Student: The target is a MaoC-like domain-containing protein, or possibly one domain of it, and the binder is a 78-residue minibinder.

Target sequence: MLTVSREELDSYIGKDLPPSDWLTIDQEQINAFADATLDHQFIHVDPEKAALTPFGTTIAHGYLTLSLISYFLGECGIAPGNVQMAVNYGTDKVRFLEPVKVNSEIRCVARLLAVREKKPGQVLTTTRMTVEVKGSETPALIADILSLFICDNN

Starting binder: MSFEDRLFLAILSMIKEYGIKDVHEQMAAFSLYGNFDRKMKKAGGKEKEEVVEEFREKVKDYFKDYPDIYERYFGKNQ

This is the structural model for those sequences.
């Protein structure tokens, strides 16, 4: 995560940050997410039946891709200095655009959209997270992530 | 063919023959099959026929804009 002073943070508004490294989504991770979320729809967990679809293989849950944004925020996101805690405040404008096939590589690009002080020492950021799929021109997902940073004064 | 097989093939044929490229429309179509499959796996013995009858009504509505597909897989010639 890129950490900058509170004063410097505003200068990043509207800029794309360096992308994360590529992450491979394998069947084992998809199956674990199915177990955790109780979503065992055939398209995620049945390789033989999924192979007969136009996708040709199993696909990740859209919500697995969204959930991985928590990981990607740590890899390619931005935060103010002196953060004591980071809290997931919300998500806006989530769109599931393309499925992520098993064994695809995904990465994330963050763009800081807004910075607001909710209270003294509480910085609320809005960051557009775009999940890209290697070899595809269409992203898998776009979401605006609201992160609340609890900062020390000084 | 079983009703399950007819439903899966009907969805594939609809997507291919009508040139449905939109991934959300494709996903919605396979969600119909996925819902059937989930209910069949939960149904014990005799309840499986009730699930099939429920979905006979659902496919009639779902394929109303695709009458050639409906007749091929769910018409009385099957």

Where do they meet?

Tutor: The structures and the verdict on each mutation come from computer prediction, with no lab measurement. The site spans the target's helical residues Phe42, Ile43, Lys49 and Leu52, and loop residues including Gln41, Thr53 to Phe55, Ile59 and Phe96 to Pro99. The binder meets it with helices 1 and 2. Each trial mutates the parent, the best binder so far, which is replaced only when outperformed.

Student: What happens with Leu12Pro in helix 1, together with Asn35His in helix 2?

Tutor: The pair ranks lower. Leu12 grazes the target's Leu52, Thr53 and Pro54, whereas proline grazes only Leu52 and may distort the helix. His35 also loses asparagine's hydrogen bond to target Gln41, so either mutation could be responsible.

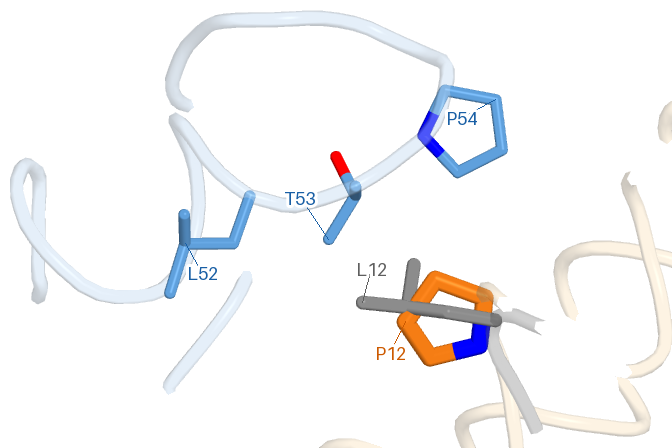
Leu12Pro near Leu52, Thr53 and Pro54, with the old side chain gray, the new one orange and target residues blue. Here and below, any dashes link polar atoms that lie close in one sampled model; the text goes by what most predictions agree on, which may be fewer bonds.

Student: And Leu12Phe alone?

Tutor: It underperforms in silico. Leucine lightly touches the target, but with phenylalanine the model cannot place the binder reliably, so there are no new contacts to interpret.

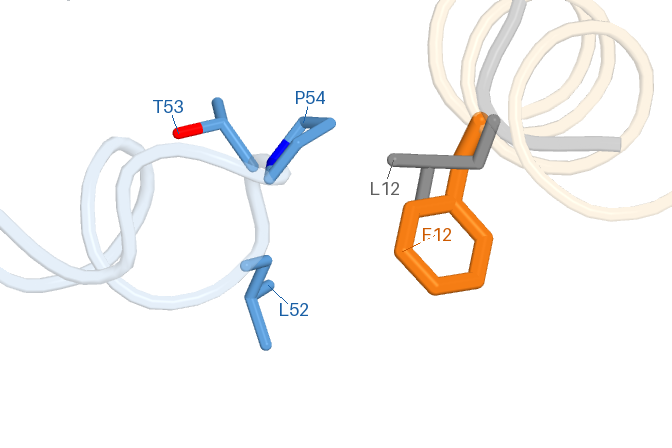
Leu12Phe near the target's Leu52, Thr53 and Pro54.

Student: What about Val23Tyr, in helix 2?

Tutor: It ranks higher and becomes the parent. Valine reaches only the target's Pro99, while tyrosine also lies against Phe55, Leu97 and Glu98. Its broad ring probably buries more surface between these loops. Binder Leu12 also settles onto target Leu52, although Asn35 loses its hydrogen bond to target Gln41.

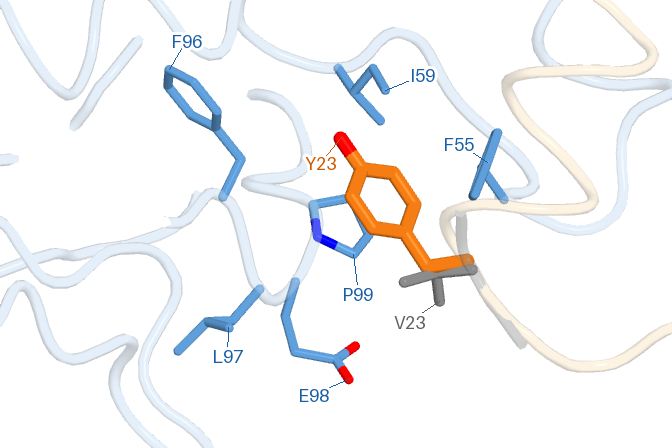
Val23Tyr among the target's Phe55, Leu97, Glu98 and Pro99.

Student: How does Gln26Tyr fare, one helical turn along?

Tutor: It is computed to be unfavorable. Tyrosine keeps glutamine's contact with the target's Pro54 and adds Phe55, so the contacts do not explain the decline.

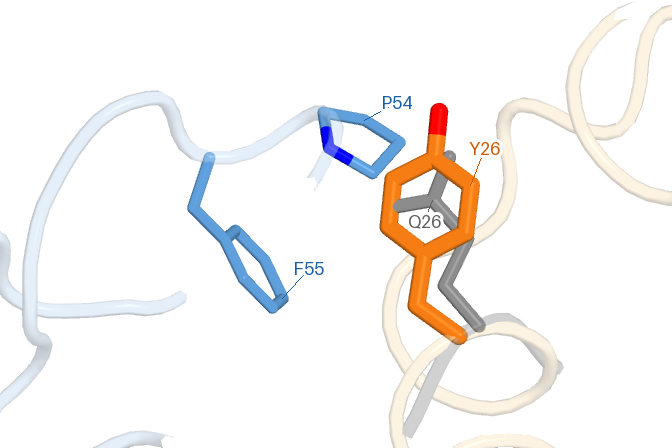
Gln26Tyr beside the target's Pro54 and Phe55.

Student: What does Phe8Gly do in helix 1?

Tutor: That design is predicted to bind worse. The ring rests on the target's Phe42, Lys49 and Leu52, and glycine has no side chain to replace it. Binder Asp5 gains a salt bridge to target Lys49, but this and other shifts apparently cannot make up for the missing ring.

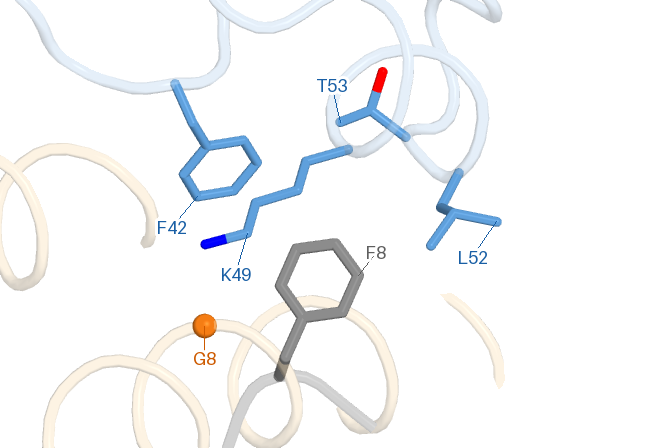
Phe8Gly facing the target's Phe42, Lys49 and Leu52.

Student: And Leu12Phe, now on the Tyr23 parent?

Tutor: It ranks far lower. Both side chains contact the target's Leu52, so no lost partner accounts for this. The rigid ring may simply fit less well than leucine.

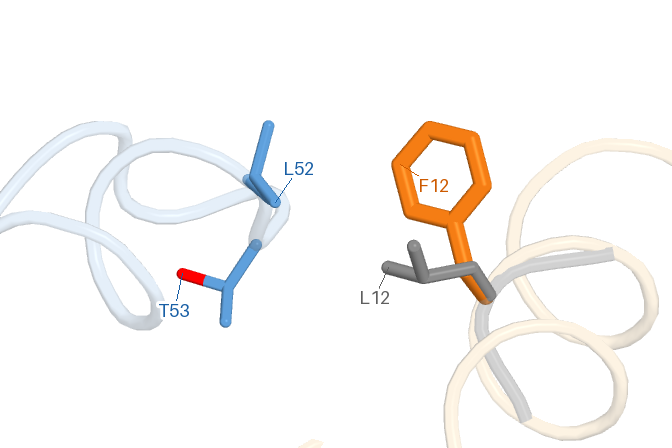
Leu12Phe beside the target's Leu52 and Thr53.

Student: What about Met27Phe with Tyr33Trp, both in helix 2?

Tutor: The result is about level, so the parent stays. Phe27 keeps methionine's contacts with the target's Ile43 and Ile59 but loses Phe55. Trp33, like tyrosine, lies against target Phe42 and Lys49. Both swaps may be tolerated, or their effects may cancel.

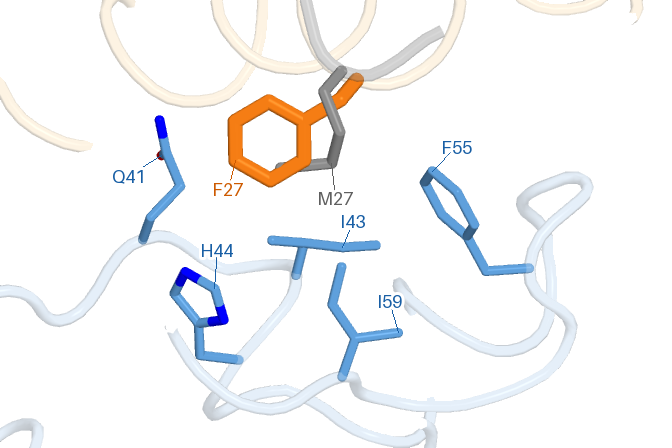
Met27Phe near the target's Ile43, Phe55 and Ile59.

Student: And Ser31Thr with Tyr33Glu?

Tutor: This pair is inferior by the score. Position 31 only brushes the target's Gln41 either way. Glu33 still touches target Phe42 and forms a salt bridge with Lys49. An exposed charge pair may be worth less than aromatic packing, though the threonine could also contribute.

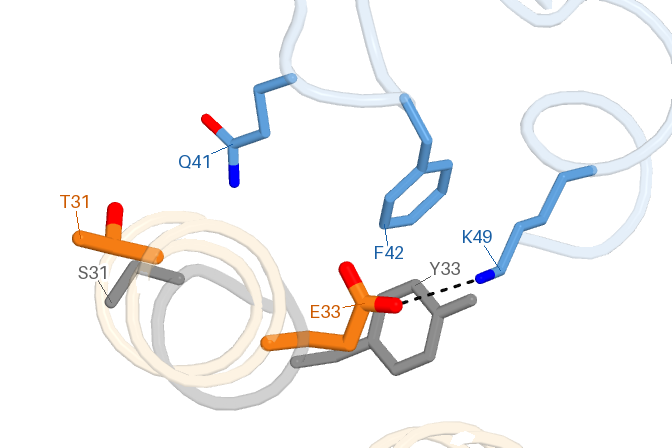
Tyr33Glu and Ser31Thr near the target's Gln41, Phe42 and Lys49.

Student: How about Ile11Leu in helix 1, with Gln26Leu?

Tutor: Together they outperform the parent in silico, and both are carried forward. Position 11 has no stable target contact before or after. Leu26 adds the target's Phe55 to glutamine's contact with Pro54, and binder Leu12 and Ile15 gain target Thr53 and Pro54, respectively. Tyr26 reaches the same partners as Leu26 yet ranks lower, so a compact nonpolar shape may matter, but neither leucine is tested alone.

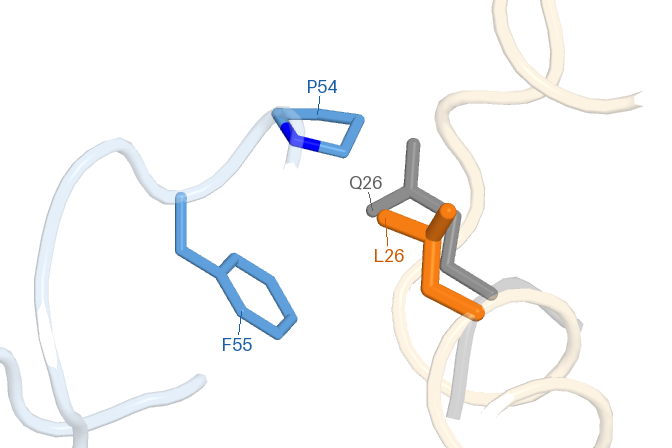
Gln26Leu beside the target's Pro54 and Phe55.

Student: What comes of Tyr23Asn?

Tutor: It is predicted to bind much worse. Asparagine retains only the target's Pro99, giving up Phe55, Leu97 and Glu98. Like valine, it seems too short to span the loops, and its polar amide suits this largely nonpolar patch poorly.

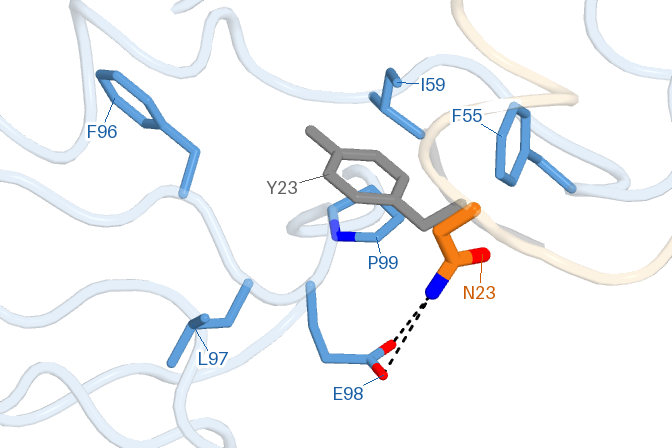
Tyr23Asn among the target's Phe55, Leu97, Glu98 and Pro99.

Student: And Phe8Ile with Gly34Gln, in helix 2?

Tutor: They are computed to be strongly unfavorable. Ile8 keeps the ring's contacts with the target's Phe42 and Lys49. Where Gly34 hardly meets target Gln41, glutamine lies against it and hydrogen-bonds to Asp39. Binder Met27 trades target Ile59 for Ile43. These contacts offer no clear cause, and the two mutations cannot be separated.

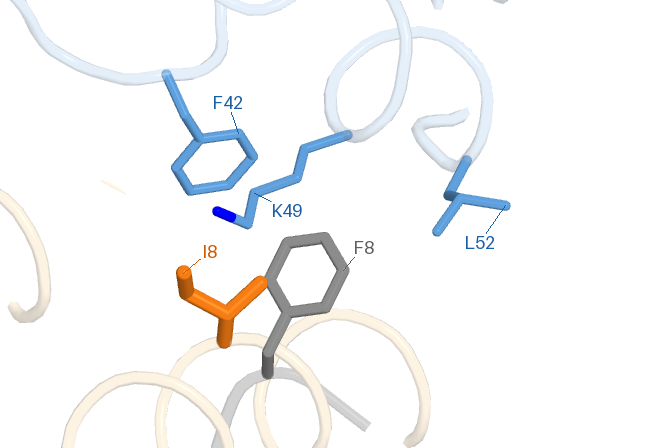
Phe8Ile facing the target's Phe42, Lys49 and Leu52.

Student: What about Tyr23Trp with His24Trp?

Tutor: The design ranks far below the parent. Trp23 touches the target's Leu97 and Pro99 and hydrogen-bonds to the Leu97 backbone, but loses Phe55 and Glu98. Trp24 rests on target Phe96, giving up histidine's hydrogen bond to that residue's backbone. Either loss could matter, and two adjacent bulky rings may crowd the site.

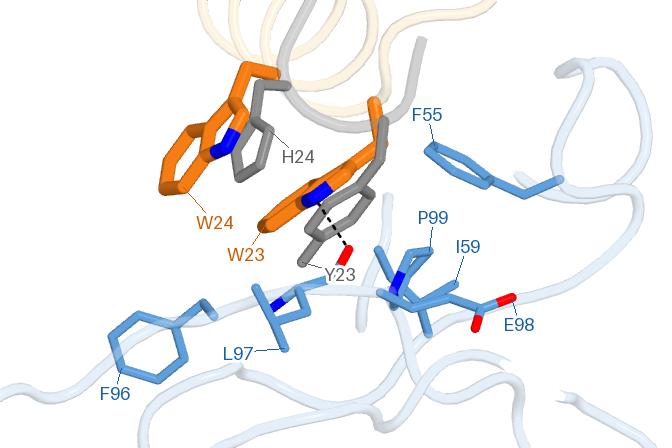
Tyr23Trp and His24Trp near the target's Phe55 and Phe96 to Pro99.

Student: How does Leu12Gly do?

Tutor: It underperforms badly in silico. Leucine's contacts with the target's Leu52 and Thr53 disappear, and glycine tends to loosen helices. Taken with the phenylalanine trials, this suggests that the position needs a medium-sized nonpolar side chain.

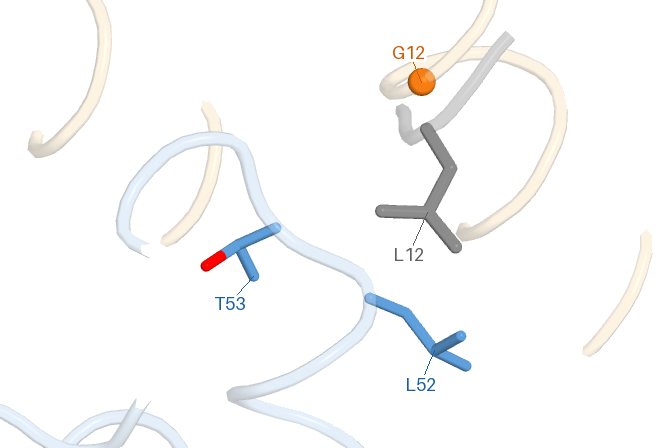
Leu12Gly beside the target's Leu52 and Thr53.

Student: And Tyr23Leu with Leu26Ile?

Tutor: That combination is far inferior by the score. Leu23 keeps the target's Phe55, Glu98 and Pro99 but misses Leu97, while Ile26 keeps Phe55 and loses Pro54. Both remain hydrophobic, so reach and shape probably matter, though the share of each mutation is unknown.

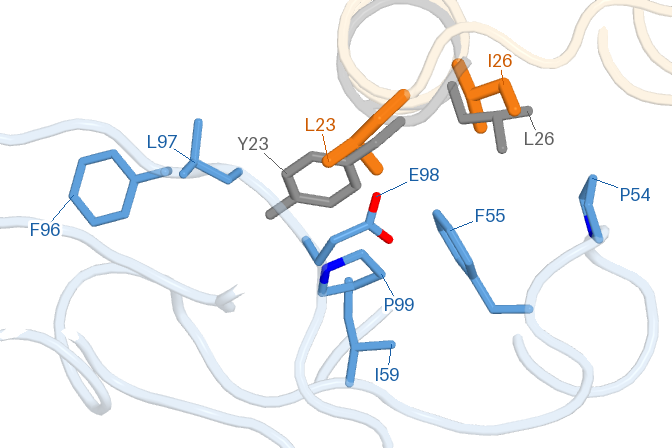
Tyr23Leu and Leu26Ile near the target's Pro54, Phe55 and Leu97 to Pro99.

Student: What happens with Tyr23Arg and Gly34Leu?

Tutor: They rank much lower, and the predicted binding arrangement is too uncertain to read. Replacing the ring that spans the target's Phe55 and Pro99 with a charged chain could be costly, as could adding bulk near target Gln41, but both ideas are conjecture.

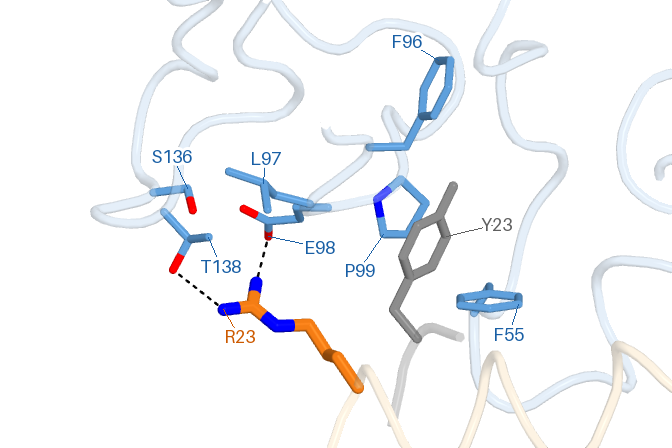
Tyr23Arg near the target's Phe55, Leu97, Glu98 and Pro99.

Student: And Gly34Ser?

Tutor: It is predicted to bind better and becomes the parent. Glycine only skims the target's Gln41, whereas serine sits against it and forms a hydrogen bond. A small hydroxyl seems well matched to that amide, and serine may also steady the backbone. Binder Phe8 and Phe30 regain target Leu52 and Pro54, respectively, though Phe30 loses Ile43.

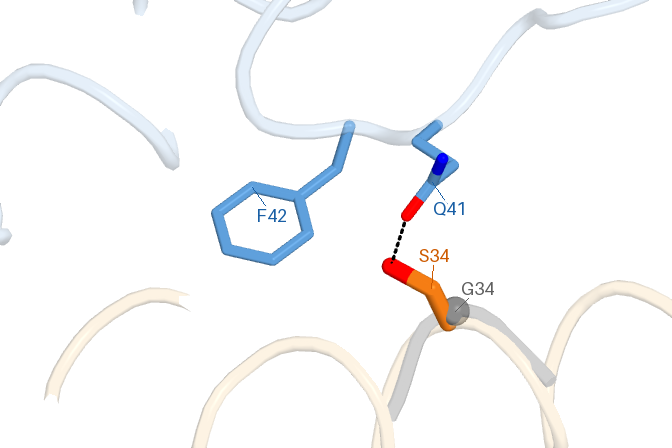
Gly34Ser beside the target's Gln41 and Phe42.

Student: What about Lys58Ile, in helix 3?

Tutor: The ranking is essentially unchanged, and the mutation is not kept. Neither side chain has a lasting contact with the target, which fits a position away from the interface.

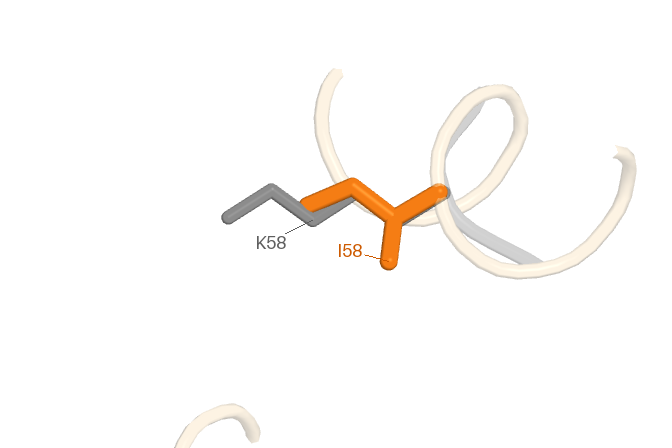
Lys58Ile, with no target residue close enough to be drawn.

Student: And Phe8Gln?

Tutor: It is computed to be highly unfavorable. Glutamine keeps the target's Lys49 but loses Phe42 and Leu52, and binder Leu12, Met27 and Phe30 each lose a partner. As with glycine, removing the ring probably leaves a nonpolar patch poorly covered.

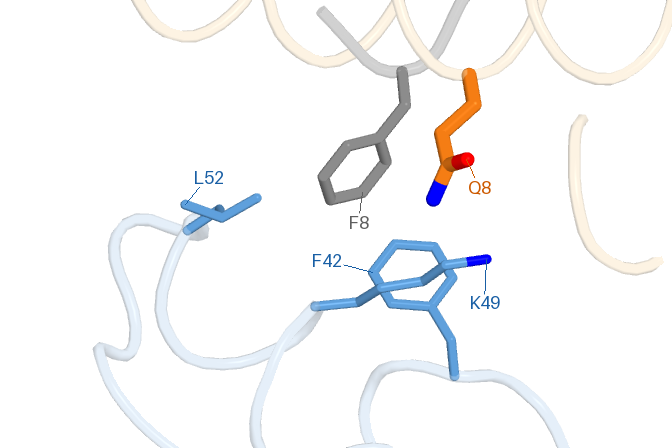
Phe8Gln facing the target's Phe42, Lys49 and Leu52.

Student: Which design comes out best overall?

Tutor: The one carrying Ile11Leu, Val23Tyr, Gln26Leu and Gly34Ser. It ranks far above the start, with a confidently predicted interface.

Final binder: MSFEDRLFLALLSMIKEYGIKDYHELMAAFSLYSNFDRKMKKAGGKEKEEVVEEFREKVKDYFKDYPDIYERYFGKNQ

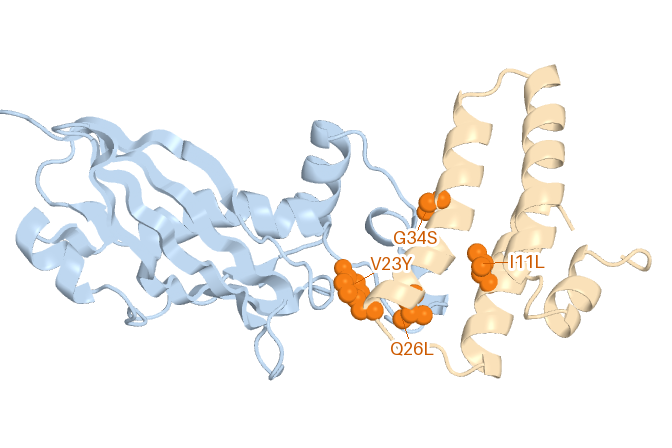
The final complex, with the target pale blue, the binder pale orange and the side chains that differ from the start as orange spheres.

Student: So what does this target want from a binder?

Tutor: The predictions favor closely fitted nonpolar packing with a few hydrogen bonds. On binder helix 1, they favor an aromatic ring at position 8 against the target's Phe42, Lys49 and Leu52, and leucine at 12 against Leu52 and Thr53. On helix 2, they favor tyrosine at 23, bridging target Phe55 and Leu97 to Pro99, and a small hydrogen-bonding serine at 34 for target Gln41. Leucine at 26 over target Pro54 and Phe55, and an aromatic at 33 over Phe42 and Lys49, have support only from paired mutations.

The best design also keeps His24 bonded to the target's Phe96 backbone, and Ile15, Met27 and Phe30 on the nonpolar surface around target Pro54 and Phe55, though none is tested alone. The predictions disfavor glycine or glutamine at binder position 8, glycine or phenylalanine at 12, short side chains at 23 and tyrosine at 26. An added contact or salt bridge does not by itself make a design rank higher.